# Mutations in a minibinder against a PaaI family thioesterase

The target is a PaaI family thioesterase from Pseudomonadota.

Target sequence: MDTTQAIPAGFKPHTRKSGLTDPWEPIYAASIESTFCLGLLADAPHVNSRGFVHGGLLSALADNAMGLSCARQLDNIGGLVTVSMTIDFLGTAHVGHWVEVRATPSRVGKSLCFADATIYSNDQLCATAKAVFKVQPLK

Starting binder sequence: SRKLTKEEFKQQKLNQALAHLKFVGDDADEDDLKYIIKQVAEVIGTQRSQLEDPSDEVVEAVQEEVAEELAKVVEEILKKQAQ

A model of the two together, with the target as the first chain:
Amino acid sequence: MDTTQAIPAGFKPHTRKSGLTDPWEPIYAASIESTFCLGLLADAPHVNSRGFVHGGLLSALADNAMGLSCARQLDNIGGLVTVSMTIDFLGTAHVGHWVEVRATPSRVGKSLCFADATIYSNDQLCATAKAVFKVQPLK
Amino acid sequence: SRKLTKEEFKQQKLNQALAHLKFVGDDADEDDLKYIIKQVAEVIGTQRSQLEDPSDEVVEAVQEEVAEELAKVVEEILKKQAQ
Repeated sequence: MDTTQAIPAGFKPHTRKSGLTDPWEPIYAASIESTFCLGLLADAPHVNSRGFVHGGLLSALADNAMGLSCARQLDNIGGLVTVSMTIDFLGTAHVGHWVEVRATPSRVGKSLCFADATIYSNDQLCATAKAVFKVQPLK
Repeated sequence: SRKLTKEEFKQQKLNQALAHLKFVGDDADEDDLKYIIKQVAEVIGTQRSQLEDPSDEVVEAVQEEVAEELAKVVEEILKKQAQ
């Protein structure tokens, strides 16, 4: 059986608390060079009314992954605020699949950060995203 | 699905970019603002299927015309920041 029920090598529990994403846990993270990844094993809490992984979940994971991919290259910031995000849904993501977001910065600037992401369901591309973040200074 | 004329497509992309610039503009770095112009040009290219005429000629004209208008807005933003 060619289902990927196992967590891919290099992924470790992602421990950030969030009122929105905590119910989706366990969520896992990995990084490879400038690419930051978030992933989860899709299950009943992650689906829309039609039984596919919810597009809003994919959007939120992409937003988080893209923001973190930029934040990892910055020091002494108060955080990043999403200015804009676009996502194109190219296919469905499925219960039982490993769902993975791969985010890479395209520019890490002093005041704005730019990133791109791709989203996979068991190695099948199901969405692409782009985002712009505003850099918040430390208080 | 409904396709857009050159002018409708251009105005839509310009309006979206102006909203970005308005949201970030008071304290954004000059190089970051210029990168927004580059990103808009890339988005126009990837969204060409929305055009009635998605030819390279039309896409490139929209990219150039939008970039020219955004450059003026960025210049105004930078002048305001310097005051």

Every structure and every verdict on binding here comes from computation, and none has been measured.

## F23→A

F23 lies in helix 1 of the starting binder, our first parent, which has no reliable pose from which to read contacts. What happens when this ring is cut back to alanine?

Result: The mutation is predicted to be neutral, and the parent stays. A23 only grazes target V83. With the parent's placement so uncertain, this says little about what phenylalanine could contribute in a settled interface.

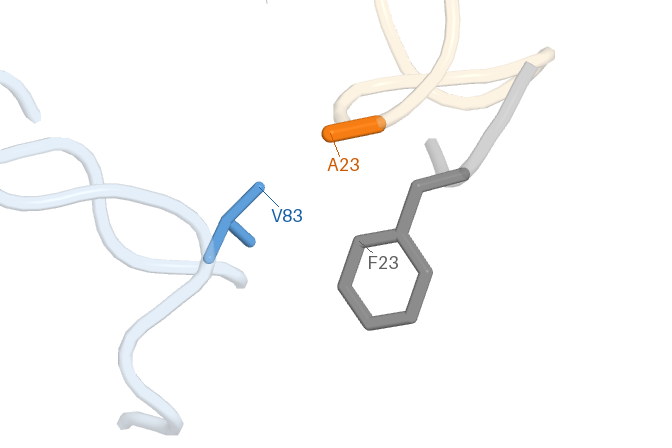
F23→A beside target V83, with the old side chain in gray, the new one in orange and target residues in blue. Here and below, any dashes link polar atoms that lie close in one sampled model; some don't hold up in repeat predictions, and the text doesn't count them.

## D27→E

The binder's D27 sits in a loop and has no dependable contacts. Does it matter if its acidic side chain grows by one carbon?

Result: Predicted binding is weaker, so aspartate is kept. The variant cannot be placed reliably either, leaving no contacts to explain the decline.

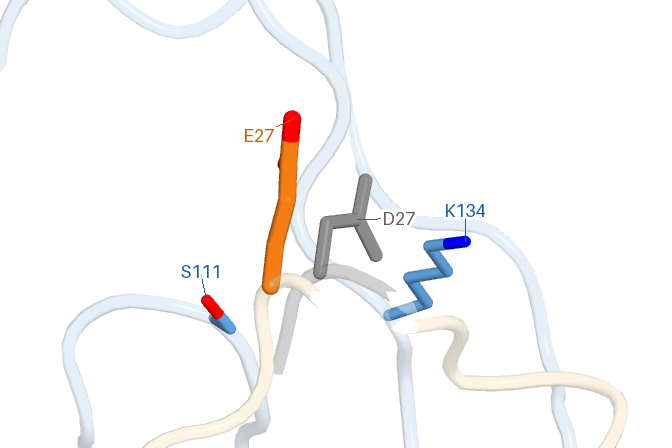
D27→E, shown with target S111 and K134.

## D29→N

D29 is another binder loop residue whose partners cannot be assigned. What follows from replacing its charged carboxylate with a neutral amide?

Result: The modelled interaction gets weaker, and the mutation is dropped. The pose remains uncertain, and so does the cause.

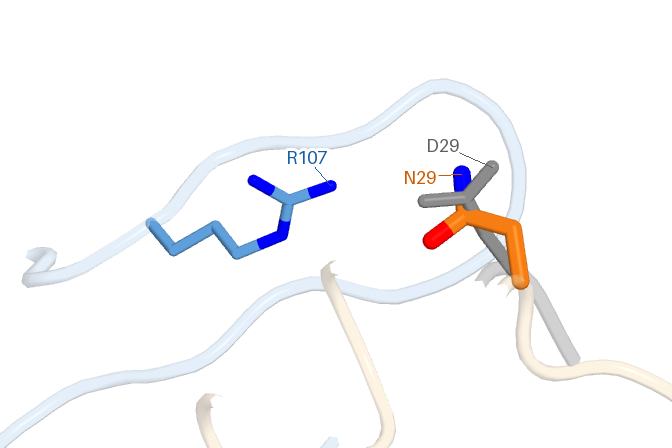
D29→N near target R107, with the old binder laid onto the new pose.

## Q39→Y

Q39 belongs to the binder's helix 2 and likewise has no trustworthy contacts. How does the design respond to tyrosine here?

Result: Predicted binding is far stronger, and this variant becomes the parent. The binder now has a defined pose, in which Y39 lies against target S84, F114, K130, A131 and V132 and hydrogen bonds to S84. A broad, rigid ring probably covers this patch of strands better than flexible glutamine, giving the helix an anchor.

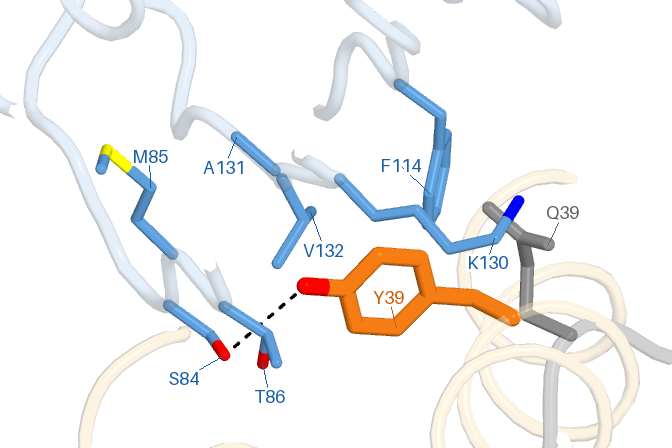
Q39→Y among target S84, F114, K130, A131 and V132.

## D31→Y

In the binder's helix 2, D31 only brushes target R107. What does a tyrosine do at this position?

Result: The mutation is predicted to be strongly deleterious and is not kept. Y31 still hardly reaches R107. Binder D32 loses its contacts with target G109 and K110, and the backbone hydrogen bond to target S111 shifts from binder D29 to D27. The ring seems to gain little while unsettling the fit to the target's loop, and losing a negative charge near arginine may add to the cost.

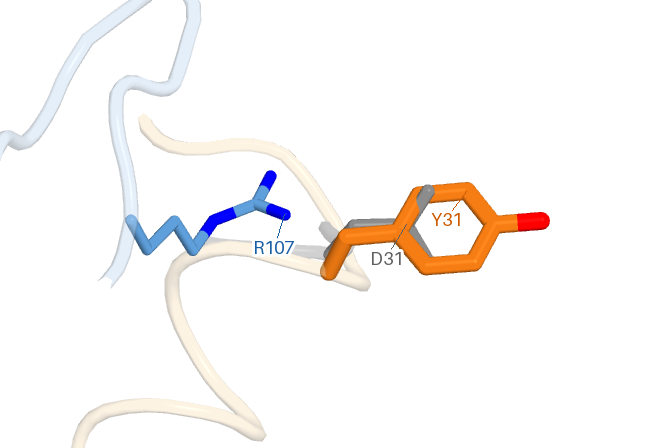
D31→Y next to target R107.

## H20→S

H20, in the binder's helix 1, rests against target V83 and S84 and hydrogen bonds to S84. What is the effect of a much smaller serine?

Result: The modelled interaction gets stronger, so H20→S joins Q39→Y in the parent. S20 makes only glancing contact with V83 and S84, and binder Y39 loses its packing and hydrogen bond with S84. These losses do not explain the gain, though histidine may have crowded this spot.

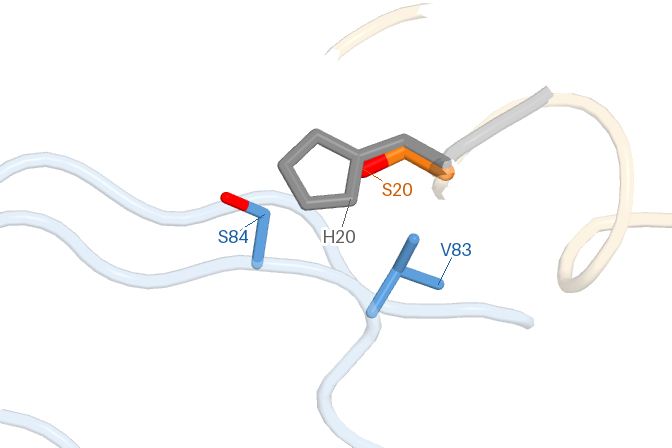
H20→S opposite target V83 and S84.

## Y39→W

The binder's Y39 now lies on target F114, K130, A131 and V132. How does the larger ring system of tryptophan compare?

Result: Predicted binding is about the same, and tyrosine stays. W39 covers the same residues and adds target S84, while binder E42 stops packing against target K130. The patch appears to accept either large aromatic side chain.

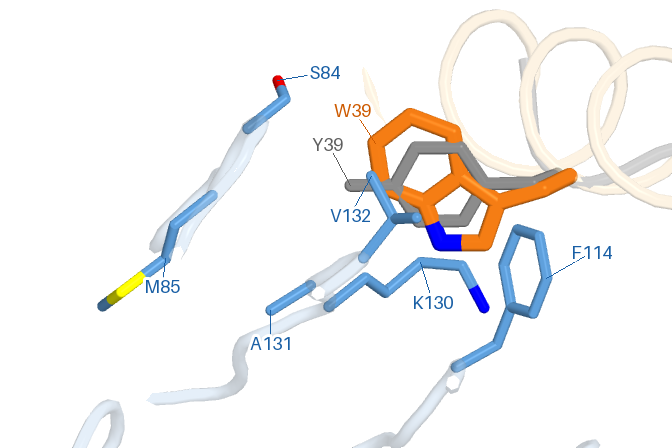
Y39→W with target S84, F114, K130, A131 and V132.

## Y35→G

Y35, in the binder's helix 2, leans on target R107 and F114 and hydrogen bonds to the backbone of S106. What if its side chain is removed altogether?

Result: The modelled interaction gets much weaker, and the parent is unchanged. G35 scarcely reaches F114. Binder D29 and D32 lose contacts with the target's loop, although D32 gains a hydrogen bond to target S111 and binder Y39 returns to target S84. The missing ring is the likely cause, and glycine may also destabilize the helix.

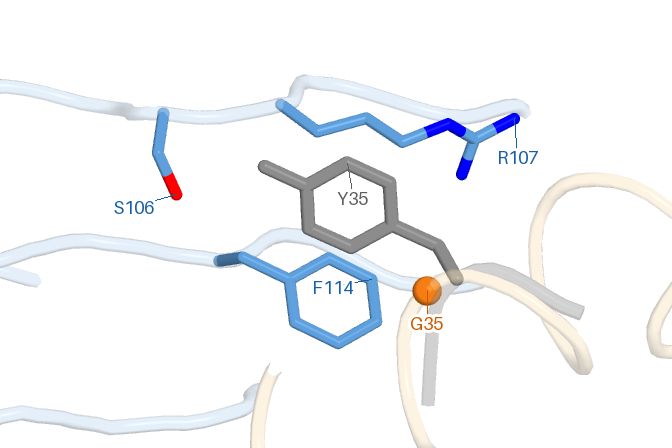
Y35→G facing target S106, R107 and F114.

## V24→Y

The binder's V24, in helix 1, nestles against target V83 and L112, and its backbone hydrogen bonds to target K134. How does tyrosine fare in its place?

Result: This change is predicted to be deleterious, so valine remains. Y24 keeps both hydrophobic partners but loses the backbone bond, and binder F23 comes away from target V81 and V83. New contacts, including a salt bridge from binder D27 to K134, do not compensate. The added bulk may push helix 1 out of position.

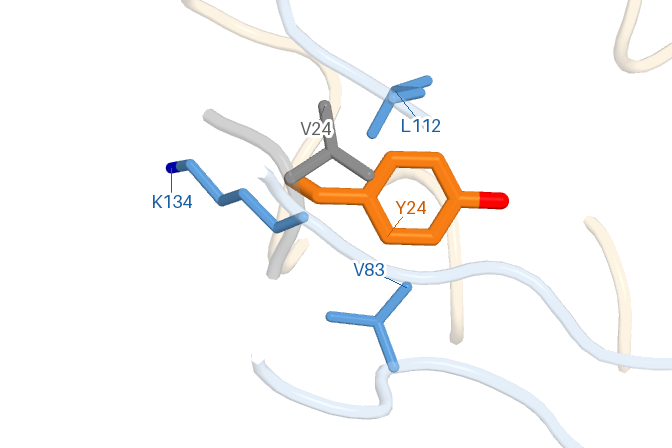
V24→Y alongside target V83, L112 and K134.

## D32→I

From the binder's helix 2, D32 forms a salt bridge with target R107, touches G109 and L112, and hydrogen bonds to the backbone of K110, S111 and L112. What happens with hydrophobic isoleucine?

Result: Predicted binding is far weaker, and the variant is set aside. The binder no longer has a reliable pose. A carboxylate can accept hydrogen bonds from backbone amides while pairing with arginine. Isoleucine can do neither, which probably removes a main point of attachment.

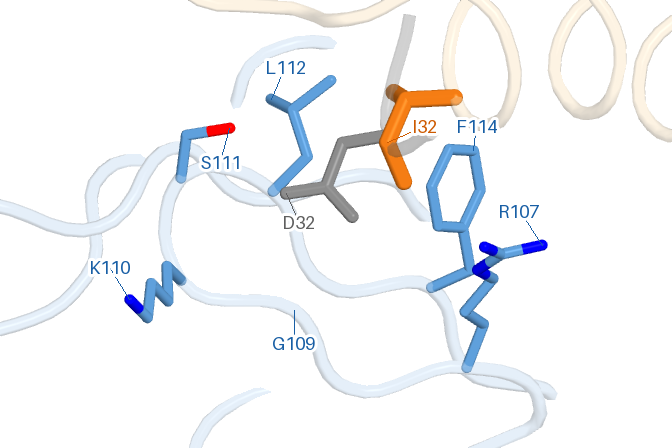
D32→I with target R107, G109, K110, S111 and L112.

## D27→Y

In the current parent, the binder's loop residue D27 just skims target S111. What comes of making it aromatic?

Result: The modelled interaction gets weaker, and D27 is retained. Y27 lies against target K134, but binder V24 loses its backbone hydrogen bond to that lysine. The trade may be a poor one, even with added contacts from binder A28 and D32. Since glutamate also fares worse in the starting design, this loop may prefer a short side chain.

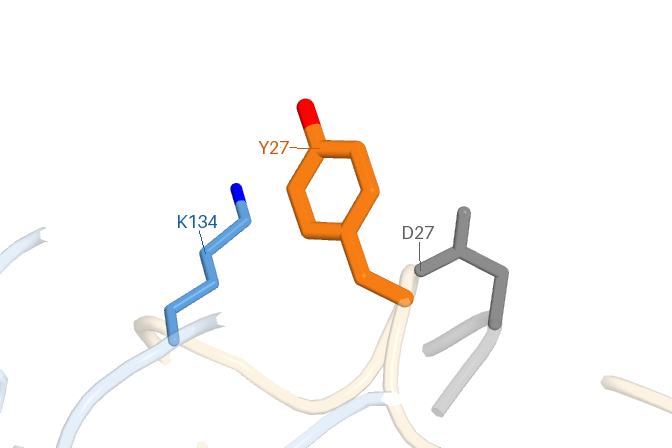
D27→Y beside target K134.

## E42→Q

E42, in the binder's helix 2, packs against target K130 and forms a salt bridge with it. What changes when the shape is kept but the charge removed?

Result: The swap is predicted to be neutral, and the parent keeps glutamate. Q42 still packs against K130 and now hydrogen bonds to it, suggesting that a polar partner is enough for this lysine.

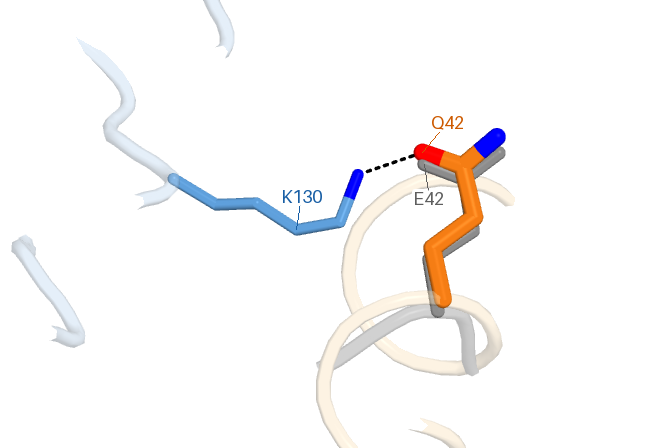
E42→Q next to target K130.

## V24→W

The binder's V24 contacts target V83 and L112, with a backbone hydrogen bond to K134. What does tryptophan do here?

Result: Predicted binding is weaker, and the mutation is not carried forward. W24 keeps V83 and the backbone bond but loses L112. Binder F23 separates from target V81 and V83, and binder V43 from target T86, while the gains seen with Y24 recur. Because the backbone bond survives, excess size looks like the shared problem.

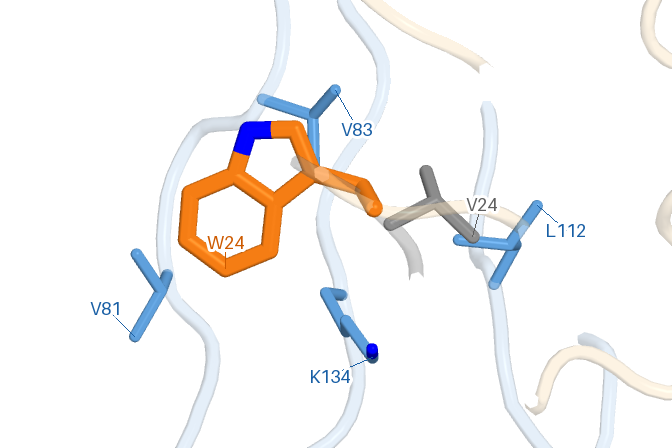
V24→W amid target V81, V83, L112 and K134.

## V24→E

The parent's V24 still sits on target V83 and L112 and bonds through its backbone to K134. How does a negative charge near that lysine play out?

Result: Glutamate is predicted to be deleterious, so valine stays. E24 touches V83 and L112 but loses the backbone bond, while binder D27 gains a salt bridge to K134. A charge is probably ill suited to these hydrophobic partners. Together, the three substitutions suggest that the site prefers a compact, nonpolar residue.

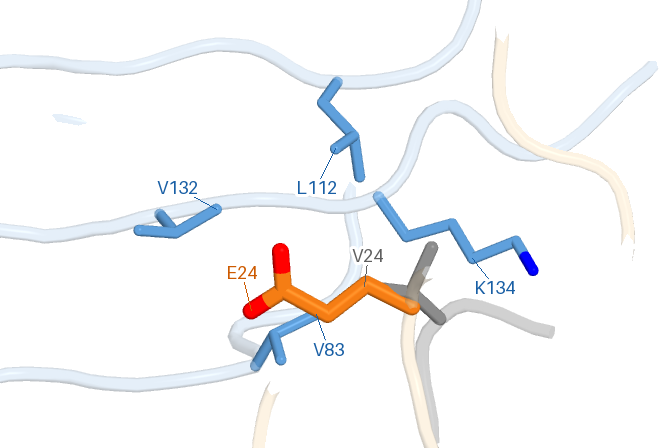
V24→E with target V83, L112, V132 and K134.

## Q47→Y

Farther along the binder's helix 2, Q47 rests on target T86. What is the effect of tyrosine there?

Result: The modelled interaction gets far weaker, and glutamine is kept. Y47 still meets T86, while binder V43 loses its packing against target K130. So small a change in contacts does not account for so large a drop.

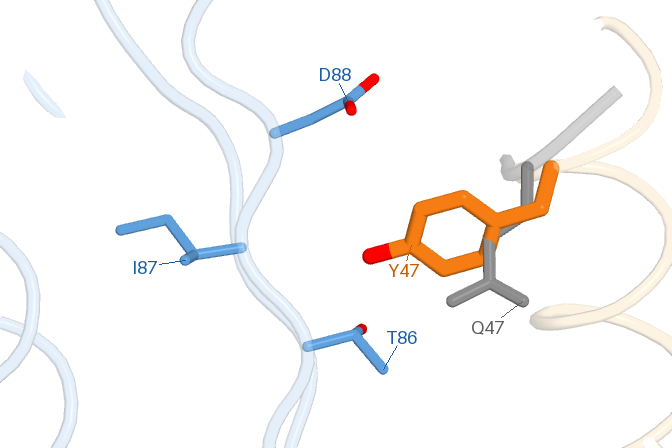
Q47→Y near target T86, I87 and D88.

## I36→F

I36, in the binder's helix 2, presses against target L112 and F114. What happens when this branched side chain becomes an aromatic one?

Result: The mutation is predicted to be beneficial, making H20→S/I36→F/Q39→Y the parent. F36 keeps F114 but gives up L112, and binder E42 loses its packing against target K130. New hydrogen bonds link the backbone of binder F23 to target K134, and binder Y35 to target S106. The ring may suit F114 while letting both helices settle more favorably.

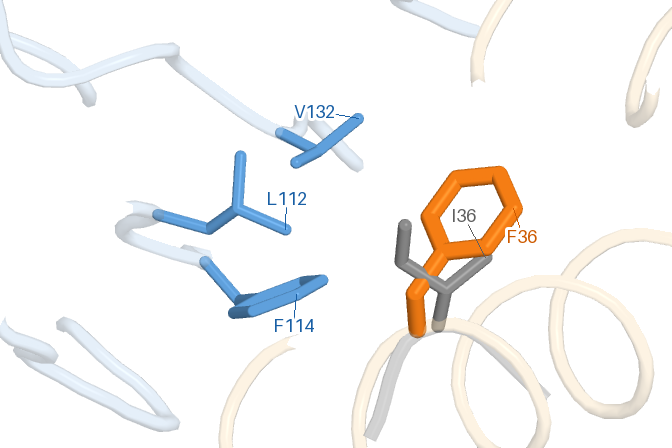
I36→F facing target L112, F114 and V132.

## Y35→W

The binder's Y35 now packs against target S106, R107 and F114 and hydrogen bonds to both the backbone and side chain of S106. How does tryptophan compare?

Result: Predicted binding is essentially unchanged, and the parent stands. W35 keeps all the packing without the hydrogen bonds. Taken with the glycine variant, this suggests that aromatic surface matters more here than the hydroxyl group.

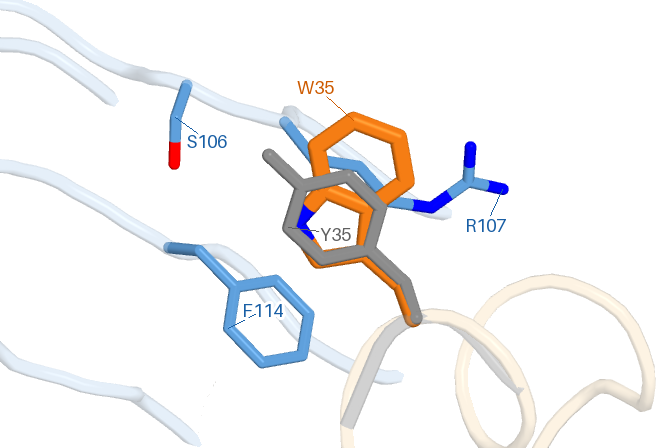
Y35→W with target S106, R107 and F114.

## The final design: H20→S/I36→F/Q39→Y

The best variant of the series has a confidently modelled interface, and its predicted binding is far stronger than that of the start.

Final binder sequence: SRKLTKEEFKQQKLNQALASLKFVGDDADEDDLKYFIKYVAEVIGTQRSQLEDPSDEVVEAVQEEVAEELAKVVEEILKKQAQ

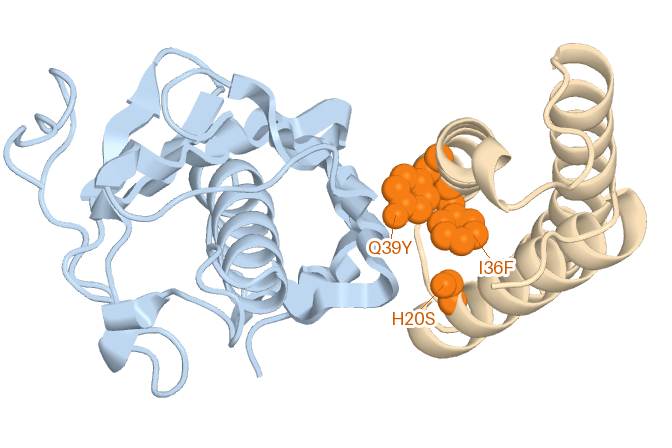
The whole final complex, with the target in pale blue, the binder in pale orange and the side chains of H20→S/I36→F/Q39→Y as orange spheres.

## What this target wants from a binder

The predictions favor an aromatic face on the binder's helix 2, laid across the strands around target F114. Tyrosine or tryptophan serves at binder positions 35 and 39, and phenylalanine is preferred to isoleucine at 36. Beside this face, binder D32 appears to provide the key polar attachment, pairing with target R107 and the backbone from K110 to L112. At binder position 42, either glutamate or glutamine can partner target K130.

On the binder's helix 1, the models favor small serine over histidine at 20, and compact valine at 24 against target V83 and L112. Binder F23 covers target V81 and V83, though its importance is untested in a settled pose.

The predictions argue against bulk or a negative charge at binder position 24, a hydrophobic replacement for D32, and glycine at 35. They also favor keeping the binder's aspartates at 27, 29 and 31, although the evidence at 29 comes from uncertain poses. Rings help only in particular places: tyrosine at binder position 24, 27, 31 or 47 weakens predicted binding.